The target was a TonB C-terminal domain-containing protein from Algoriphagus.

Target sequence: MNTAFDGKQVAQLIYEGNGNYSVIRNGENSPQQLEKNNFTPQLNASKEEWGKFFNRNFKVNGMRIKEDSQYALIAVLIDENGNRKEIEVANPHQVEDYFEQKALELILKWGDNYLPALDPFGNPIEKWLYIPLQFIR

Starting minibinder sequence: MSREAEEALRRLTERVMAAVRARLSERYEIEGIGGSYMPDLHPELALIVIKVRNADGRRATVHFAIGADDDAEEVVEKIVRRVRRRMAQ

Computed backbone of the complex, before any changes:
């Protein structure tokens, strides 16, 4: 899908499959491969670092959960500086109140340590990040 | 997820979005409403995002994830109620 010309800067995105994109920017002759997840904000942590934080801080008393499993989808608005500006539970009708509270507490405790999303020109932009949290008995 | 469940989820999402638009447009300007299937996050959920603005210029973004087995009318009512609550605060 090509970006319409607006008189300033244009980019063409080429979908390569499996969620991968290439970009041709104004004045370039060939596509450049985009890094994975360039268009989505990220937790500023390796998978290992996130796992340690999660295990240390996600304190859920399973006796207070009624169902055999719980899934909370937390939406966070990440600004162009990597700071969290807003937070919301995206599936509140599917989440017990106790689990919702614990999920929100965890994400709030993570603080403002995110990588912002980028536009096709590499500029940081404000965008929502979605963080799944699960409990299984 | 089966092809049948995926199709049911898509139809449910479209039905919910249309009903939410109808219910909210009487009191709010709808700046955007969209739904997307998000298999990388959860294989059985679609995410509905609603952006609204009231007469005073107050804005809200509301997210609501749904599954193929959710009841459309119940979800629509919950979404509308959540939007109204956000705009009343």
């Amino acid at each position: 899908m090509n970006t319409a010309f607006d008189g300033k800067q244009v980019a063409q995105l080429i979908y390569e499959g499996n969620g991968n994109y290439s970009v041709i920017r104004n004045g370039e002759n060939s596509p450049q491969q985009l890094e994975k997840n360039n268009f989505t904000p990220q937790l500023n942590a390796s998978k290992e670092e996130w796992g340690k934080f999660f295990n240390r801080n996600f304190k859920v008393n399973g006796m207070r959960i009624k169902e055999d499993s719980q899934y909370a989808l937390i939406a966070v608005l990440i600004d162009e500086n990597g700071n969290r500006k807003e937070i919301e539970v995206a599936n509140p009708h599917q989440v017990e109140d106790y689990f919702e509270q614990k999920a929100l507490e965890l994400i709030l405790k993570w603080g403002d340590n995110y990588l912002p999303a980028l536009d096709p020109f590499g500029n940081p932009i404000e965008k929502w990040l979605y963080i799944p949290l699960q409990f299984i008995r | 997820m089966s092809r049948e469940a995926e199709e049911a989820l898509r139809r449910l999402t479209e039905r919910v979005m249309a009903a939410v638009r109808a219910r909210l447009s009487e009191r709010y300007e709808i700046e955007g409403i969209g739904g997307s299937y998000m298999p990388d996050l959860h294989p059985e959920l679609a995410l509905i995002v609603i952006k609204v603005r009231n007469a005073d210029g107050r804005r809200a973004t509301v997210h609501f994830a749904i599954g193929a087995d959710d009841d459309a009318e119940e979800v629509v009512e919950k979404i509308v109620r959540r939007v109204r609550r956000r705009m009343a605060q």

All structures and binding outcomes described here were predicted computationally, and none was measured in an assay.

## Variant 1: L47K, F64V and D70G

What L47K, F64V and D70G produced was much weaker predicted binding, and the starting design remained the parent sequence. The binder's strand residues L47 and F64 had rested against target Y130 and P92/H93, respectively, while its loop residue D70 hydrogen-bonded to target H93 and Q94. The variant could not be placed reliably on the target, and the loss could not be assigned to one mutation.

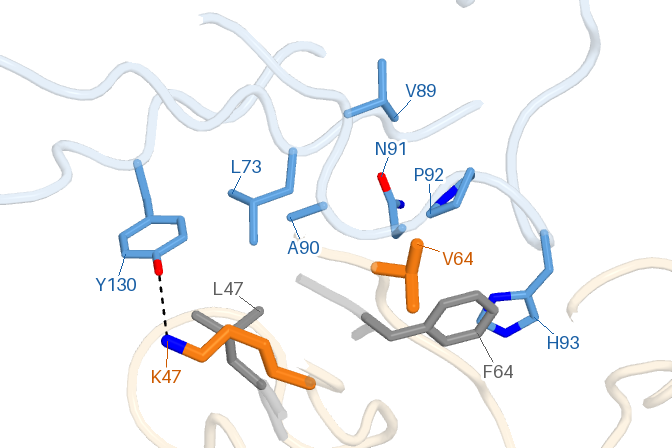
F64V and L47K near target P92, H93 and Y130, with old side chains in gray, new ones in orange and target residues in blue. These views use one predicted model apiece and draw its polar contacts as dashes; the description keeps to bonds found in a majority of the models.

## Variant 2: T13V, A65F and R82K

T13V, A65F and R82K, when compared with the parent sequence, produced far looser modelled binding and were discarded. Binder T13 had made no stable contact, whereas R82 formed a salt bridge with target E88, and A65, in the third strand, paired its backbone with that of target A90. A bulky phenylalanine may have obstructed this close pairing, although no dependable complex emerged to show it.

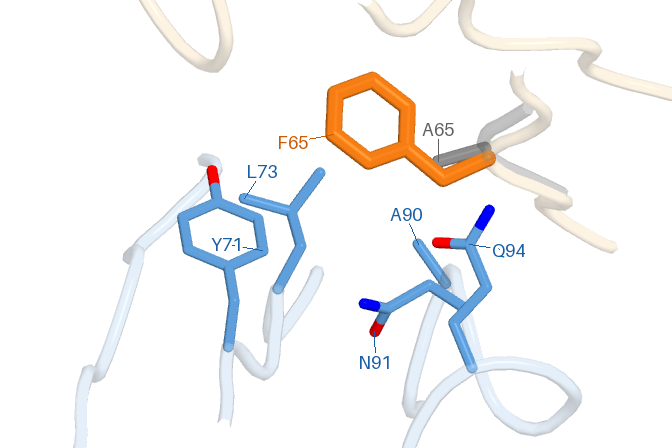
A65F beside target Y71, L73, A90, N91 and Q94.

## Variant 3: L45E, L47E and V62Y

All told, the L45E, L47E and V62Y variant was predicted to bind much more weakly, and it was dropped. Binder L45 and L47 had lain against target Y71 and Y130, respectively, while V62 only grazed target E88. Carboxylates are costly to bury and plausibly suited this aromatic surface poorly, but the new binding geometry was uncertain and V62Y may also have contributed.

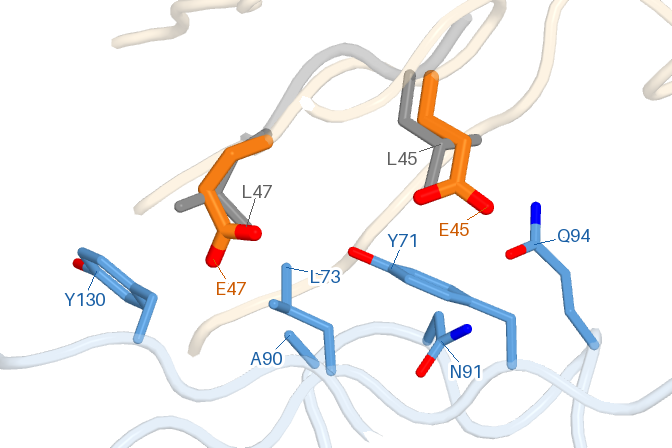
L47E and L45E, superimposed on the parent's pose, near target Y71, L73 and Y130.

## Variant 4: F64Y

What F64Y produced was weaker computed binding, so phenylalanine was retained. In the binder's third strand, tyrosine met the same target residues as before, P92 and H93. The contacts therefore did not explain the decline, although the added hydroxyl may have been shielded from water without gaining a partner.

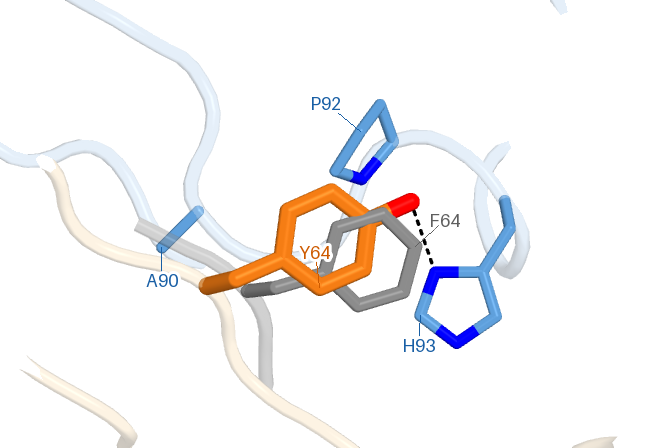
F64Y with target A90, P92 and H93.

## Variant 5: R86E

Relative to the parent sequence, R86E produced looser predicted binding and was not kept. The arginine, on the binder's second helix, had formed a salt bridge with target E88. The variant had no well-defined placement, but reversing the charge probably turned that attraction into repulsion.

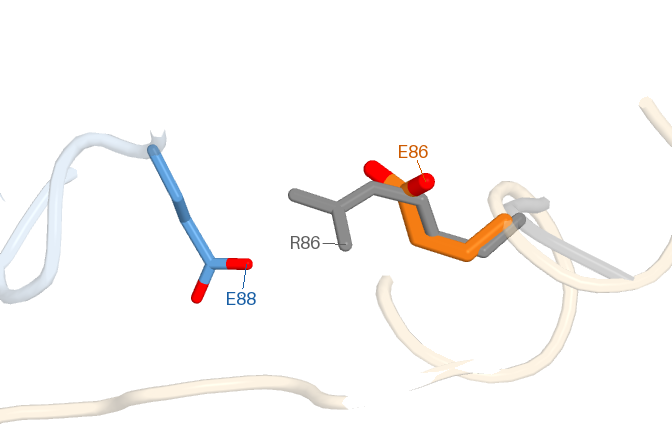
Binder mutation R86E, overlaid on the parent's pose, with target E88.

## Variant 6: R82K

Overall, the R82K variant was predicted to bind more strongly, and it became the parent sequence. Lysine, on the second helix, preserved the salt bridge to target E88 and the hydrogen bond to the backbone of target V89, but leaned against E88 rather than P92. Binder R86 also gained a salt bridge to target E86, suggesting a better fit to this acidic patch. The result made R82K an unlikely cause of the loss in variant 2.

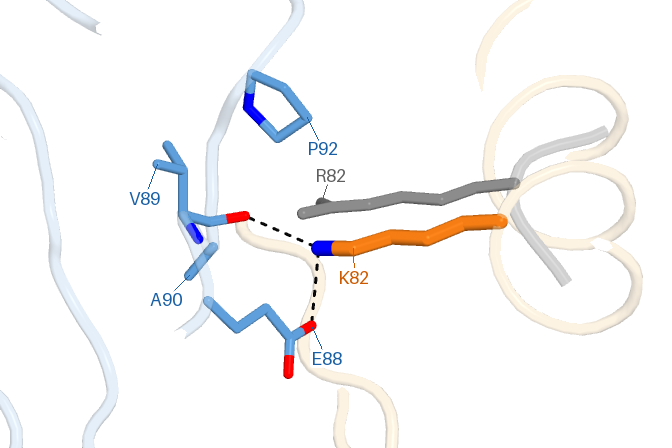
R82K with target E88, V89, A90 and P92.

## Variant 7: L45V, D70R and R86K

What L45V, D70R and R86K produced was a large fall in predicted affinity, leaving the parent sequence unchanged. Binder L45 had touched target Y71, D70 had hydrogen-bonded to target H93 and Q94, and R86 had bridged target E86 and E88. Shorter side chains at positions 45 and 86, or the reversed charge at 70, could each have mattered, and no trustworthy model distinguished among them.

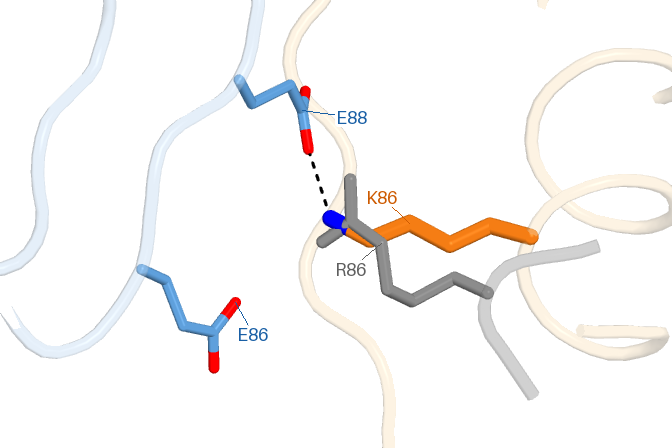
Binder mutation R86K near target E86 and E88.

## Variant 8: F64Y, D70Q and K82R

F64Y, D70Q and K82R, set against the parent sequence, produced far looser computed binding and were rejected. Binder Y64 kept contact with target H93 but lost P92, and Q70 kept the hydrogen bond to target Q94 but lost that to H93. The restored R82 again touched target P92, while binder R86 lost its bridge to target E86. Tyrosine at 64 and arginine at 82 had each been less favorable in single comparisons, so several penalties probably accumulated.

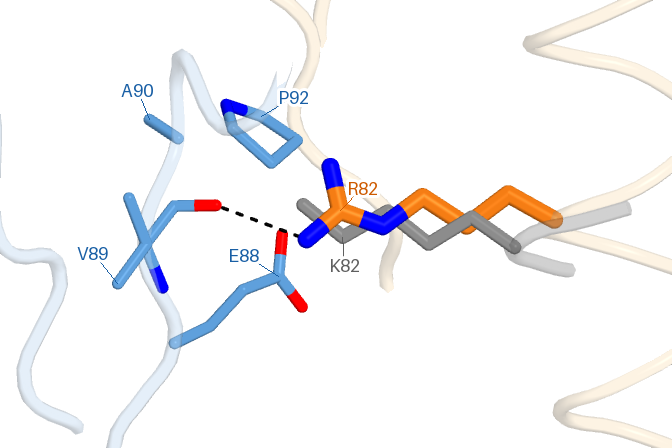
K82R alongside target E88, V89, A90 and P92.

## Variant 9: L41I, F64R and D70E

Taken together, L41I, F64R and D70E gave a variant expected to bind much more weakly, and it was set aside. The binder's loop residue L41 had contacted target Y71, Y130 and P132, while F64 and D70 engaged the target helix spanning P92 to Q94. Replacing the aromatic ring beside target P92 with a charged group was a plausible cause, but it was not tested alone, and the variant's position on the target was unresolved.

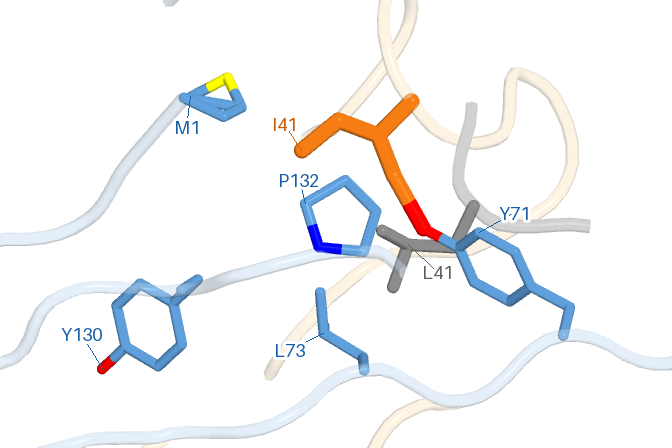
L41I near target Y71, L73, Y130 and P132.

## Variant 10: L41D, H42V and R86N

What L41D, H42V and R86N produced was much weaker modelled binding, and none was carried forward. Binder L41 had nestled against target Y130 and P132, H42 against target Y71, and R86 had paired with target E86 and E88. No reliable complex was obtained, but adding charge at a largely nonpolar site while removing it from the salt bridges may have harmed both regions.

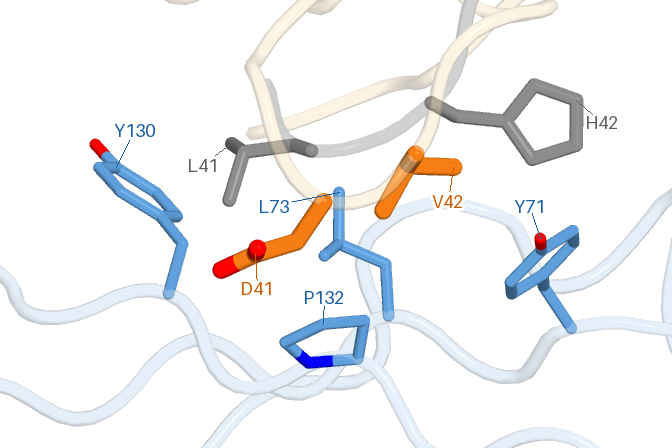
L41D and H42V with target Y71, L73, Y130 and P132.

## Variant 11: A65F, G67F and R85E

Compared with the parent sequence, A65F, G67F and R85E produced far looser predicted binding and were discarded. Binder A65 had paired with the backbone of target A90 and touched N91, G67 had only brushed target Q94, and R85 had no persistent partner. As in variant 2, a sequence containing A65F found no clear binding position. This was consistent with crowding at the strand pairing, though neither variant isolated the mutation.

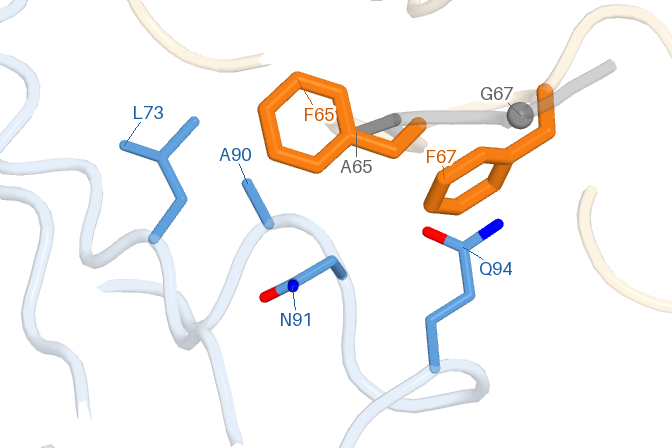
A65F and G67F near target L73, A90, N91 and Q94.

## Variant 12: G67S

All told, the G67S variant was computed to bind more strongly, and it became the parent sequence, retaining R82K. Where glycine in this binder loop had scarcely reached target Q94, serine formed a hydrogen bond with it. A small polar residue evidently suited the neighboring amide, and the new bond probably outweighed the accompanying loss of the salt bridge between binder R86 and target E86.

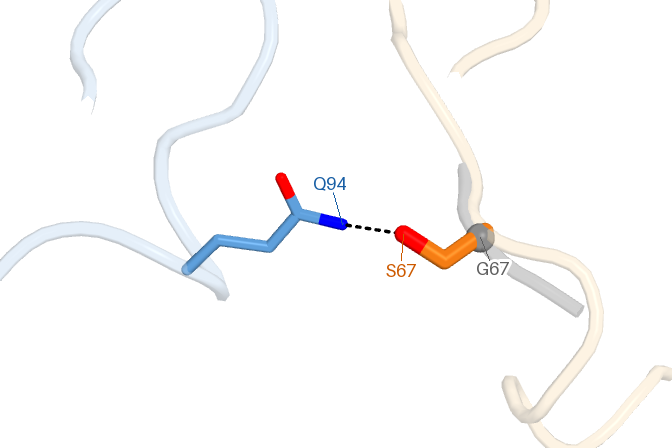
G67S with target Q94.

## Variant 13: L41I, H42N and K78L

What L41I, H42N and K78L produced was tighter predicted binding, and all three entered the parent sequence. Binder I41 stayed against target P132 but gave up leucine's contact with Y130 and its backbone hydrogen bond to Y71. Binder N42 still met target Y71, and L78, on the second helix, still met target H93. Leucine may have offered that histidine ring a better nonpolar surface than lysine, but the contacts did not explain the gain, and no single mutation could be credited.

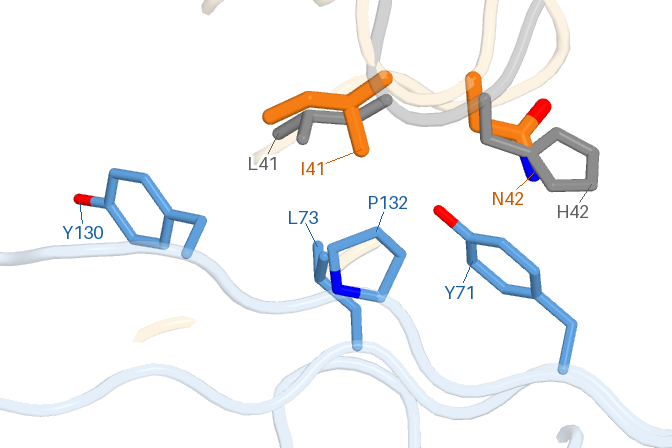
L41I and H42N beside target Y71, L73, Y130 and P132.

## Variant 14: D70E

D70E, when compared with the parent sequence, produced roughly equivalent modelled binding and was not adopted. By this stage the binder's loop aspartate hydrogen-bonded only to target H93, whereas the longer glutamate reached both H93 and Q94. Its greater flexibility may have offset the added bond.

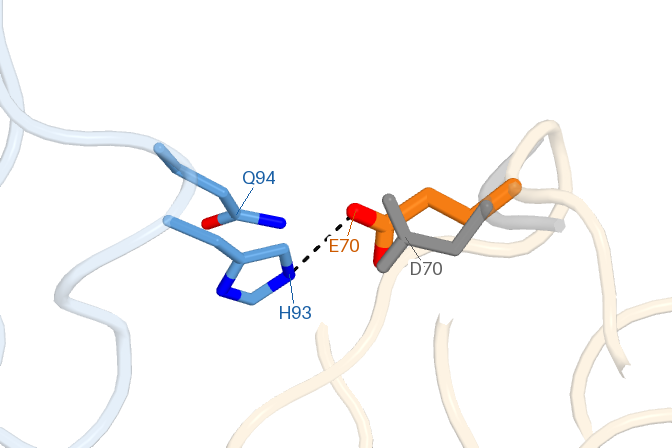
D70E with target H93 and Q94.

## Variant 15: L45N, H63V and D70N

Overall, the L45N, H63V and D70N variant was predicted to bind much more weakly, and it was rejected. Binder H63, in the third strand, had sat among target A75, E88, A90, W128 and Y130, hydrogen-bonding to E88 and Y130. Valine lacks both the reach and the polar ring atoms of histidine, making it a likely contributor. However, the binder residues facing target Y71 and H93 changed too, and the complex could not be modelled with confidence.

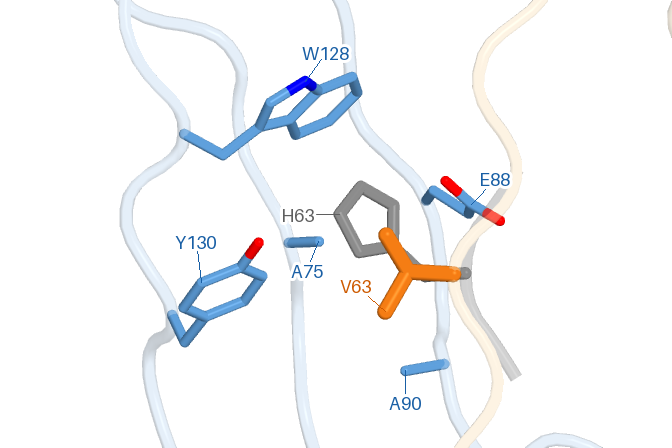
H63V, placed on the parent's pose, among target A75, E88, A90, W128 and Y130.

## Variant 16: A5E

What A5E produced was essentially unaltered predicted binding, and the parent sequence was retained. Neither alanine nor glutamate at this position in the binder's first helix made lasting contact with the target, which probably explained the tolerance.

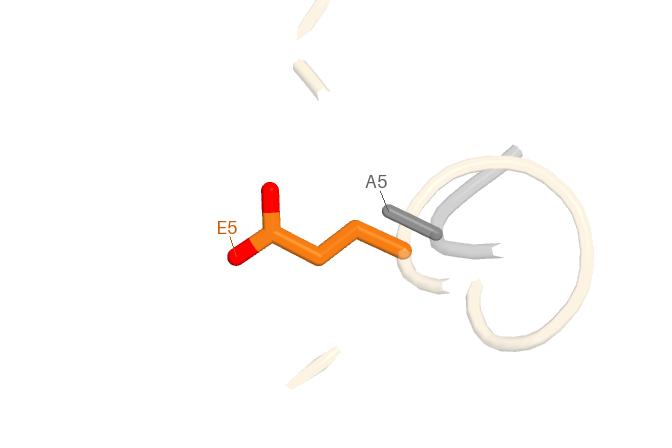
A5E, with no target residue near enough to be shown.

## The resulting design

The best design was variant 13, which carried L41I, H42N, G67S, K78L and R82K. It was predicted to bind far better than the starting design, and its interface was modelled with confidence.

Final sequence: MSREAEEALRRLTERVMAAVRARLSERYEIEGIGGSYMPDINPELALIVIKVRNADGRRATVHFAISADDDAEEVVELIVRKVRRRMAQ

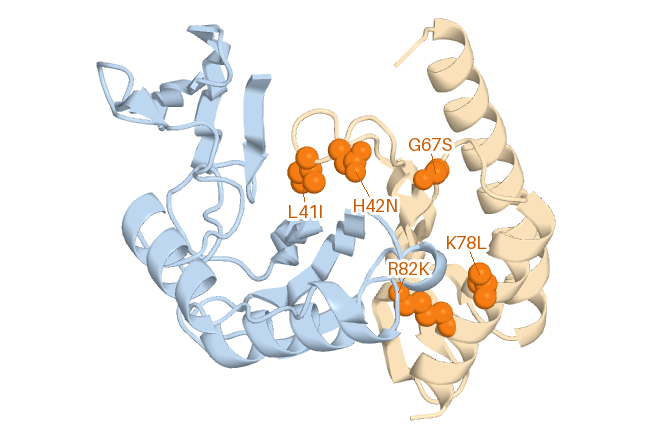
The final complex, with the target in pale blue, the binder in pale orange and side chains that differ from the start as orange spheres.

The predictions favored an interface centered on the binder's third strand. There, H63 combined packing with hydrogen bonds to target E88 and Y130, T61 lay against target W128, F64 covered target P92 and H93, and the small A65 paired with the backbone of target A90. On one side, the binder's nonpolar M38, I41, L45 and L47, together with the neutral N42, met target Y71, L73, Y130 and P132.

Elsewhere, the models favored positive charge opposite the target's acidic strand. Lysine was preferred to arginine at binder position 82, and binder R86 bridged both target E86 and E88 in the final complex. Target Q94 was suited by a small hydrogen-bonding serine at binder position 67, while target H93 accepted leucine at 78 and either aspartate or glutamate at 70.

Single mutations argued against tyrosine at binder position 64 and glutamate at 86. With less certainty, because the mutations came in combination, the predictions also disfavored charge at positions 41, 45, 47 and 64, bulky rings at 65 and 67, and loss of the histidine at 63.